Our starting design was a 112-residue nanobody, modelled with its three CDR loops and part of its framework against an orotate phosphoribosyltransferase from Bacteroidota. All structures here were generated by a model, and all outcomes were calculated from those structures, not measured.

The target sequence was: MEFSSDKVQVSKSPEELFALFDNLENMKLFMPASVERFEADENTFVFGLKGMPDVRLLVDEKTVPSMMKFKAASSKLDFTLACMIEAKEGGSQVYYDFAGKFNPMIKMMVERPLKKFIEELAEATGKL

The nanobody, numbered sequentially rather than by an antibody scheme, began as: EVQLVESGGGLVQAGGSLRLSCVASGITDGLYAVAWYRQPPGNERDWVATITFLGTSYADSVKGRFTVSRDNAKNTLYLQMNSLEPEDTATYYCWDIFDDIWGQGTLVTVSS

Its CDR1 lay on the target loop spanning S74 to L77. In CDR2, F53 and L54 reached hydrophobic residues, including target V55, L77 and L114. CDR3 rested on target M105 and I106, and its D99 formed a salt bridge with target K76. Each design was compared with the parent sequence, the best found up to that point.

We begin with D29G/T50K, for which predicted binding was much weaker. The parent's D29 had hydrogen-bonded to target S74, and T50 had rested on target M109. The model could not place the variant reliably, so we can only infer that losing that bond, or setting a long, charged lysine against methionine, was costly.

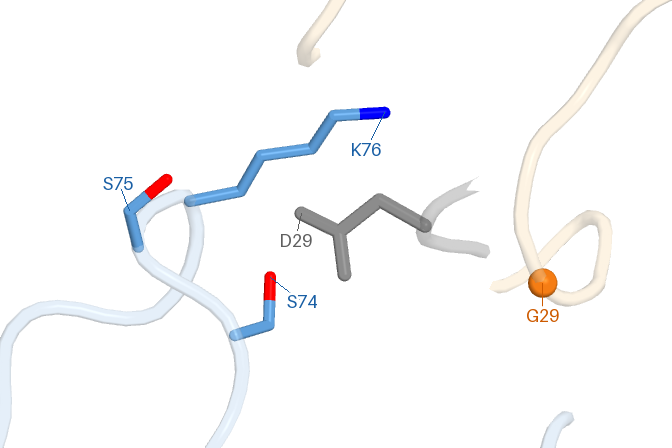
D29G, overlaid on the parent's pose, is shown near target S74 and K76, with the old side chain gray, the new residue orange and the target blue. These views use one predicted model apiece and draw its polar contacts as dashes; the text goes by what most predictions agree on, which may be fewer bonds.

With G30N/I97V, predicted binding improved. The new asparagine in CDR1 kept glycine's backbone hydrogen bond to target K76, touched target P53 and added a bond to the backbone of target D54. In CDR3, valine kept target I106 and traded M105 for M109. The extra polar link was a plausible source of the gain, though the substitutions arrived together. Both were carried forward.

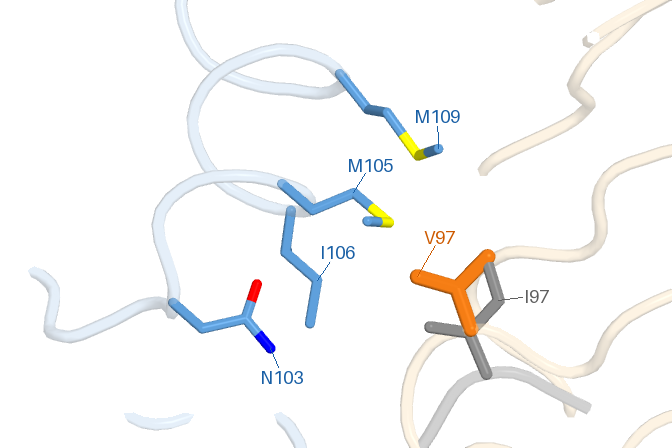
I97V is shown with target M105, I106 and M109.

T50A/L54W was predicted to destabilize the complex greatly. Alanine still met target M109. Tryptophan kept leucine's partners, target P113, L114 and F117, and added F47 and F79, while the binder's Y32 left target V55. The contacts did not explain so large a drop, although the bulky ring may have strained the fit.

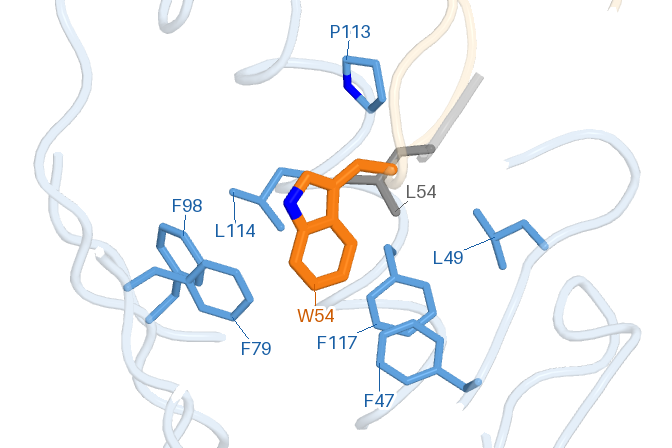
L54W is shown among target F47, F79, P113, L114 and F117.

For N30G/S57T, the predicted effect was negative. Returning to glycine gave up the contact with target P53 and the bond to target D54. Threonine in CDR2 reached target P113, where serine had had no steady partner, but apparently did not compensate. This supported a useful role for the binder's N30.

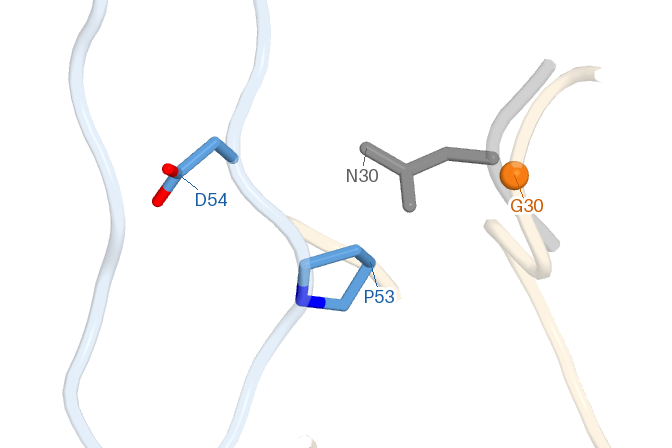
N30G is shown beside target P53 and D54.

Next came L54I/G55S/V97I/F98I, and predicted binding was stronger. The binder's I54 kept leucine's contacts and added target L49 and V110. Where glycine had only grazed target M52, S55 hydrogen-bonded to the backbone of target M109 and touched P113. The restored I97 returned to target M105. The smaller I98 kept target K76 and I106 but released L77 and F102, while the binder's F53 gained target F79 and F102. CDR2 seemed better seated, though no single substitution could take the credit. All four entered the parent sequence.

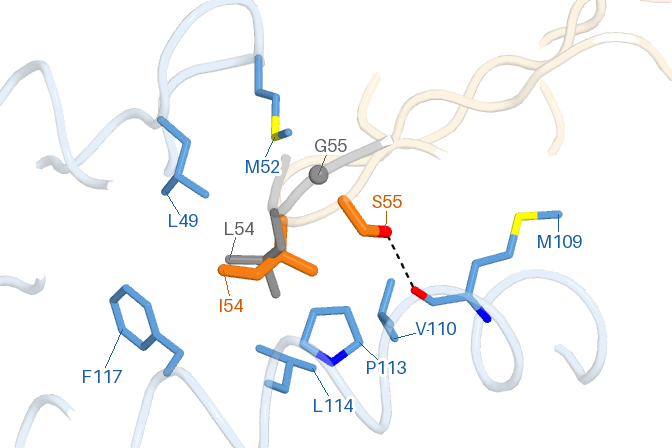
L54I and G55S are shown with target L49, M109, V110, P113, L114 and F117.

N30F/F53W left predicted binding essentially unchanged. Phenylalanine lay against target P53 and D54 without asparagine's hydrogen bond. Tryptophan kept target V55, L77 and F102, exchanging F79 and L114 for I106 and V110. The hydrophobic patch seemed to accept another large aromatic ring, but the parent stayed.

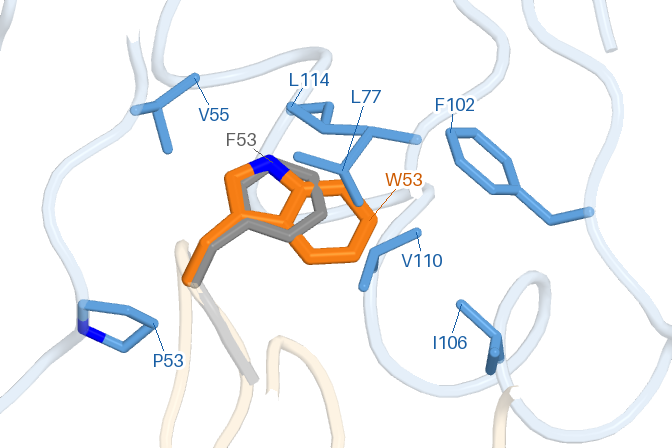
F53W is shown among target V55, L77, F102, I106, V110 and L114.

Y32V/I51V made the nanobody less likely to bind, by the model. Tyrosine in CDR1 had spanned target P53, V55, S74, K76 and L77, whereas valine reached only L77. The binder's D29 also lost its bond to target S74. Since V51 in CDR2 still met target M52, the missing ring was the likelier cause.

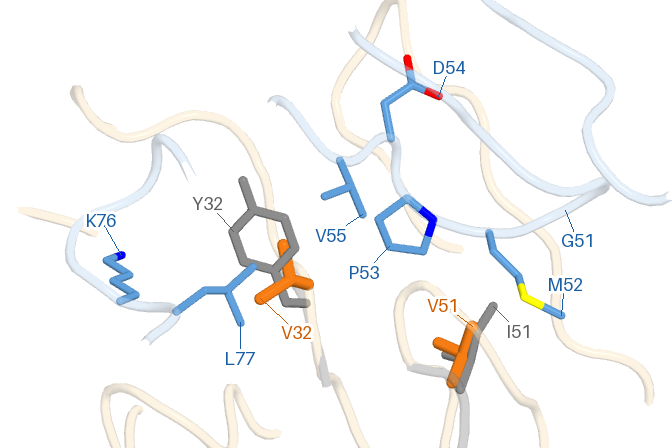
Y32V and I51V are shown near target M52, P53, V55, K76 and L77.

Predicted binding was about the same with T50S/D99E. Serine retained the contact with target M109. The longer glutamate touched target K76 without forming the salt bridge, while the binder's N30 regained a backbone bond to that lysine. These shifts may have offset one another, and neither substitution was kept.

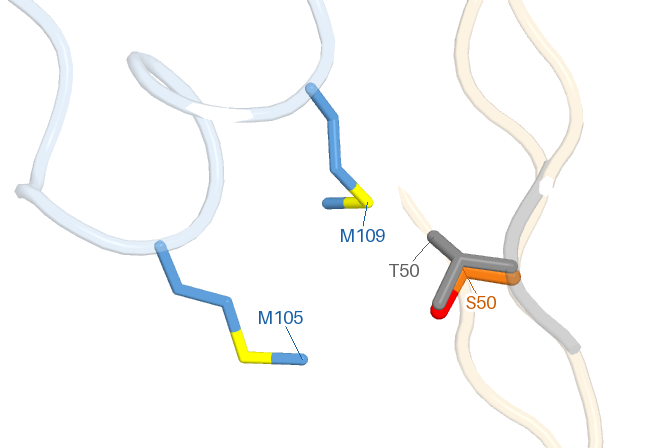
T50S is shown beside target M105 and M109.

I54V/S55H reduced predicted binding. Valine, one carbon shorter, lost target L49 and F117. Histidine lay against target M109 and P113 but lacked serine's hydrogen bond to the backbone. Either the shallower packing or the missing bond could have been responsible.

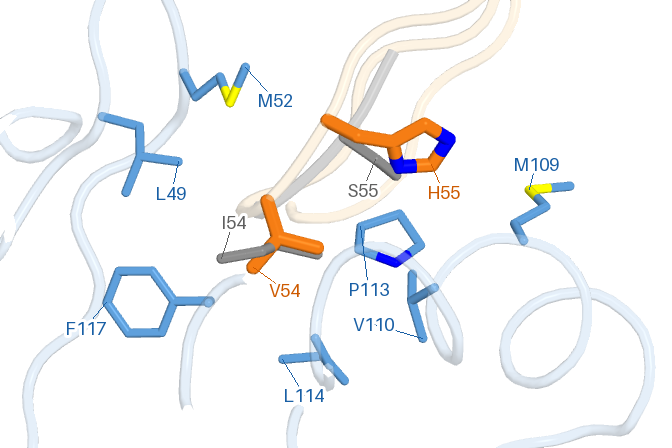
I54V and S55H are shown with target L49, M109, P113, L114 and F117.

T50G/W95M was predicted to stabilize the complex. Glycine scarcely reached target M109, and methionine, at the base of CDR3, gave up tryptophan's contact with target M105. Other binder residues stepped in, with framework W47 meeting target M105 and S57 meeting target M109. Removing bulk may have let this helix settle against the nanobody. The pair became part of the parent sequence.

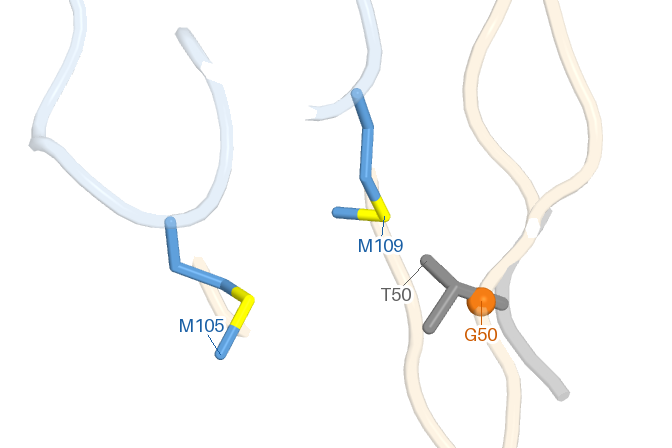
T50G is shown next to target M105 and M109.

With N30M/Y32M/F53V/D99Y, predicted binding fell sharply. The binder's M30 found no steady partner, and M32 kept only target L77. Valine held target V55 and touched P53 but lost L77, F79, F102 and L114. Tyrosine met target K76 with no charge to pair with it. Two aromatic anchors and two polar links vanished together, so their costs could not be separated.

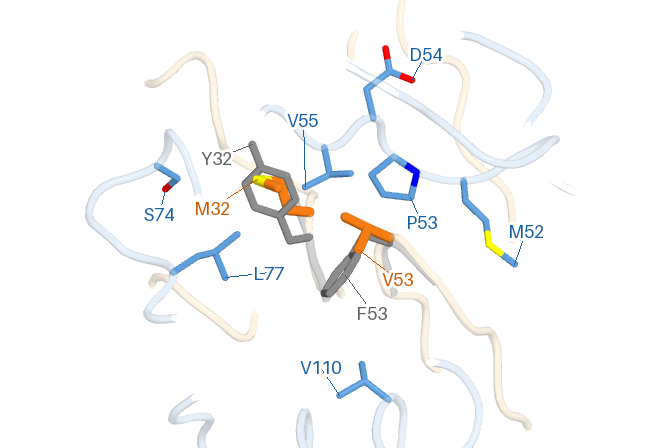
F53V and Y32M are shown near target P53, V55, S74 and L77.

The predicted effect of T52R/F53N/T56A/I98L was strongly negative, and no dependable pose emerged. In the parent, T52 had rested on target M109 and V110, and F53 had filled the hydrophobic patch, both probably poor places for charged or polar side chains. The binder's T56 had only brushed target M52, and leucine preserved the character of I98, making those substitutions less obvious suspects.

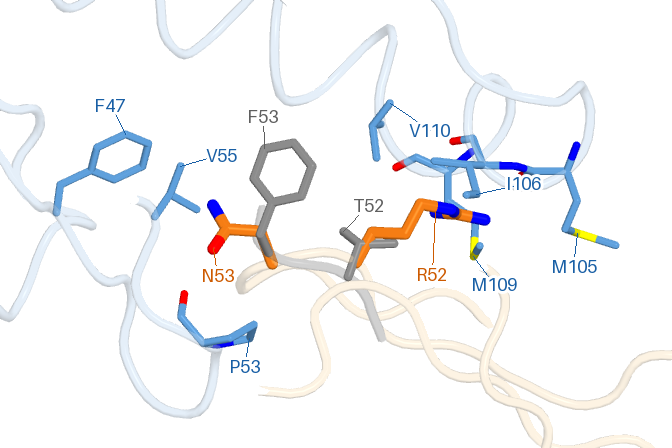
T52R and F53N, overlaid on the parent's pose, are shown near target V55, M109 and V110.

D29S/F53H was far less likely to bind, by the model, and its placement was uncertain. The parent's D29 had lain against target K76 and bonded to S74, and serine removed its charge. Histidine kept a ring at binder position 53, but a smaller, more polar one that presumably suited target V55, L77 and F79 poorly.

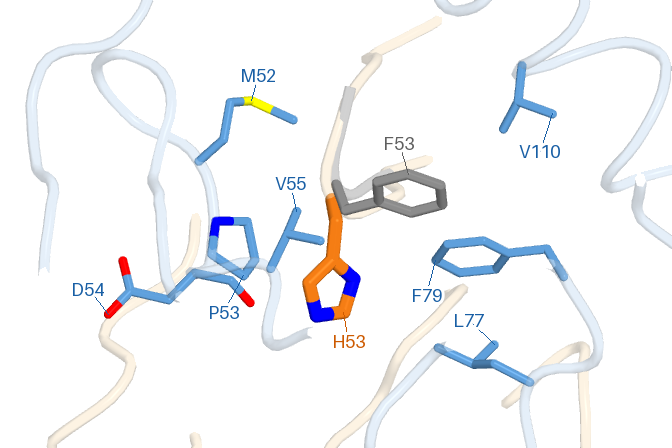
F53H is shown near target V55, L77 and F79.

For I97F/I98P, predicted binding was weaker. Phenylalanine kept target M105 and I106 and added M109. Proline kept target I106 but lost K76, and the binder's F53 slipped away from target F102. Proline's constrained backbone or the added bulk beside it may have distorted CDR3.

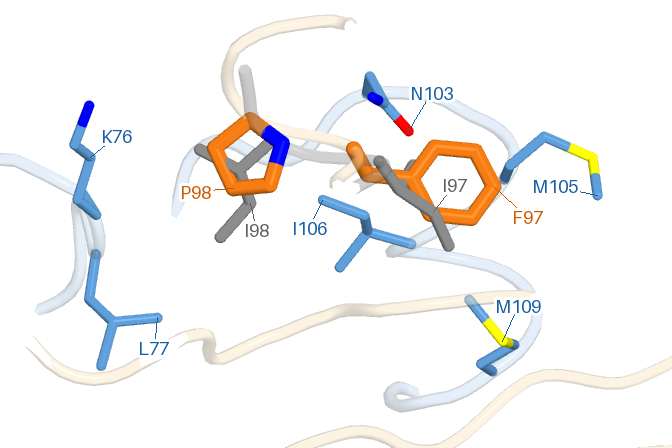
I97F and I98P are shown with target K76, M105, I106 and M109.

N30D/F53G/S55L/D99N greatly reduced predicted binding and gave no trustworthy pose. Glycine removed the ring from the hydrophobic patch, leucine lacked the hydroxyl that could bond to target M109, and asparagine could not form a salt bridge with target K76. Aspartate also put a negative charge near target D54. Any of these could have contributed.

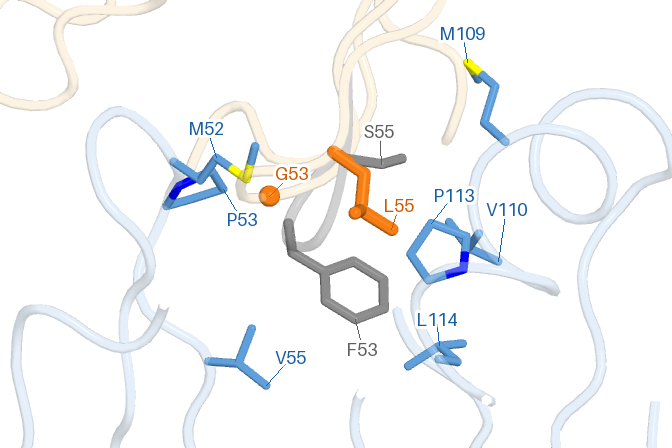
F53G and S55L, overlaid on the parent's pose, are shown near target V55, M109, P113 and L114.

D29S/F53I was predicted to destabilize the complex. Serine had no steady partner, and isoleucine kept only target V55 and F79. The binder's N30 also lost its hold on target P53 and D54. Still, this design fared better than D29S/F53H, which differed only at position 53, suggesting that hydrophobicity mattered more there than merely having a ring.

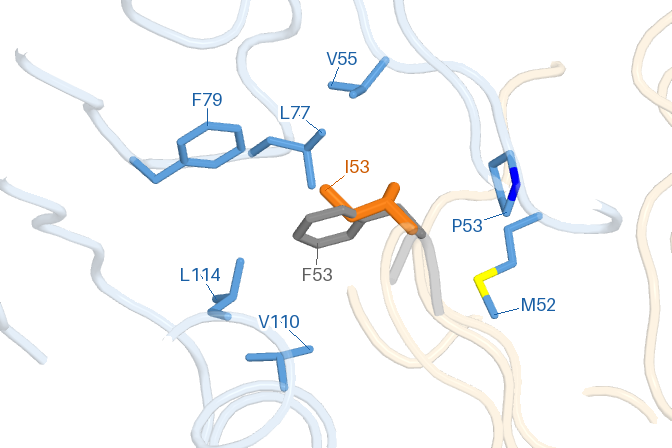
F53I is shown with target V55, L77, F79 and L114.

The best design overall was therefore the one produced by T50G/W95M. It differed from the start by G30N/T50G/L54I/G55S/W95M/F98I, with a confidently modelled interface and much stronger predicted binding.

Its sequence was: EVQLVESGGGLVQAGGSLRLSCVASGITDNLYAVAWYRQPPGNERDWVAGITFISTSYADSVKGRFTVSRDNAKNTLYLQMNSLEPEDTATYYCMDIIDDIWGQGTLVTVSS

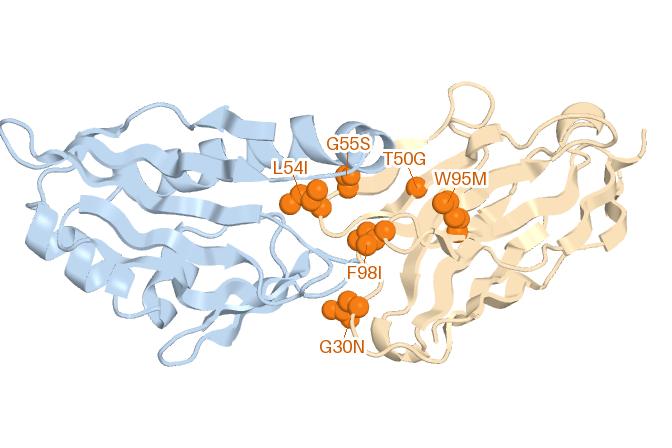
The final complex is shown with the target pale blue, the binder pale orange and the side chains that differ from the start as orange spheres.

So what did this target want? The predictions favored a hydrophobic center in CDR2, with a large aromatic at binder position 53 against target V55, L77, F79 and F102, and isoleucine at 54 reaching target L49, L114 and F117. Around it, they favored the binder's Y32 across the target's S74 to L77 loop, and aliphatic residues at binder positions 97 and 98 on target I106. The preferred polar links ran from binder D29 to target S74, binder N30 and S55 to the backbones of target D54 and M109, and binder D99 to target K76, although designs lacking the N30 or D99 link could break even. Beside target M105 and M109, less bulk at binder positions 50 and 95 was favored.

The predictions argued against small or polar residues at binder position 53, losing the ring at 32, tryptophan at 54, proline at 98 and long, positively charged side chains at 50 or 52. Because substitutions came in groups, most of these preferences remained inferences.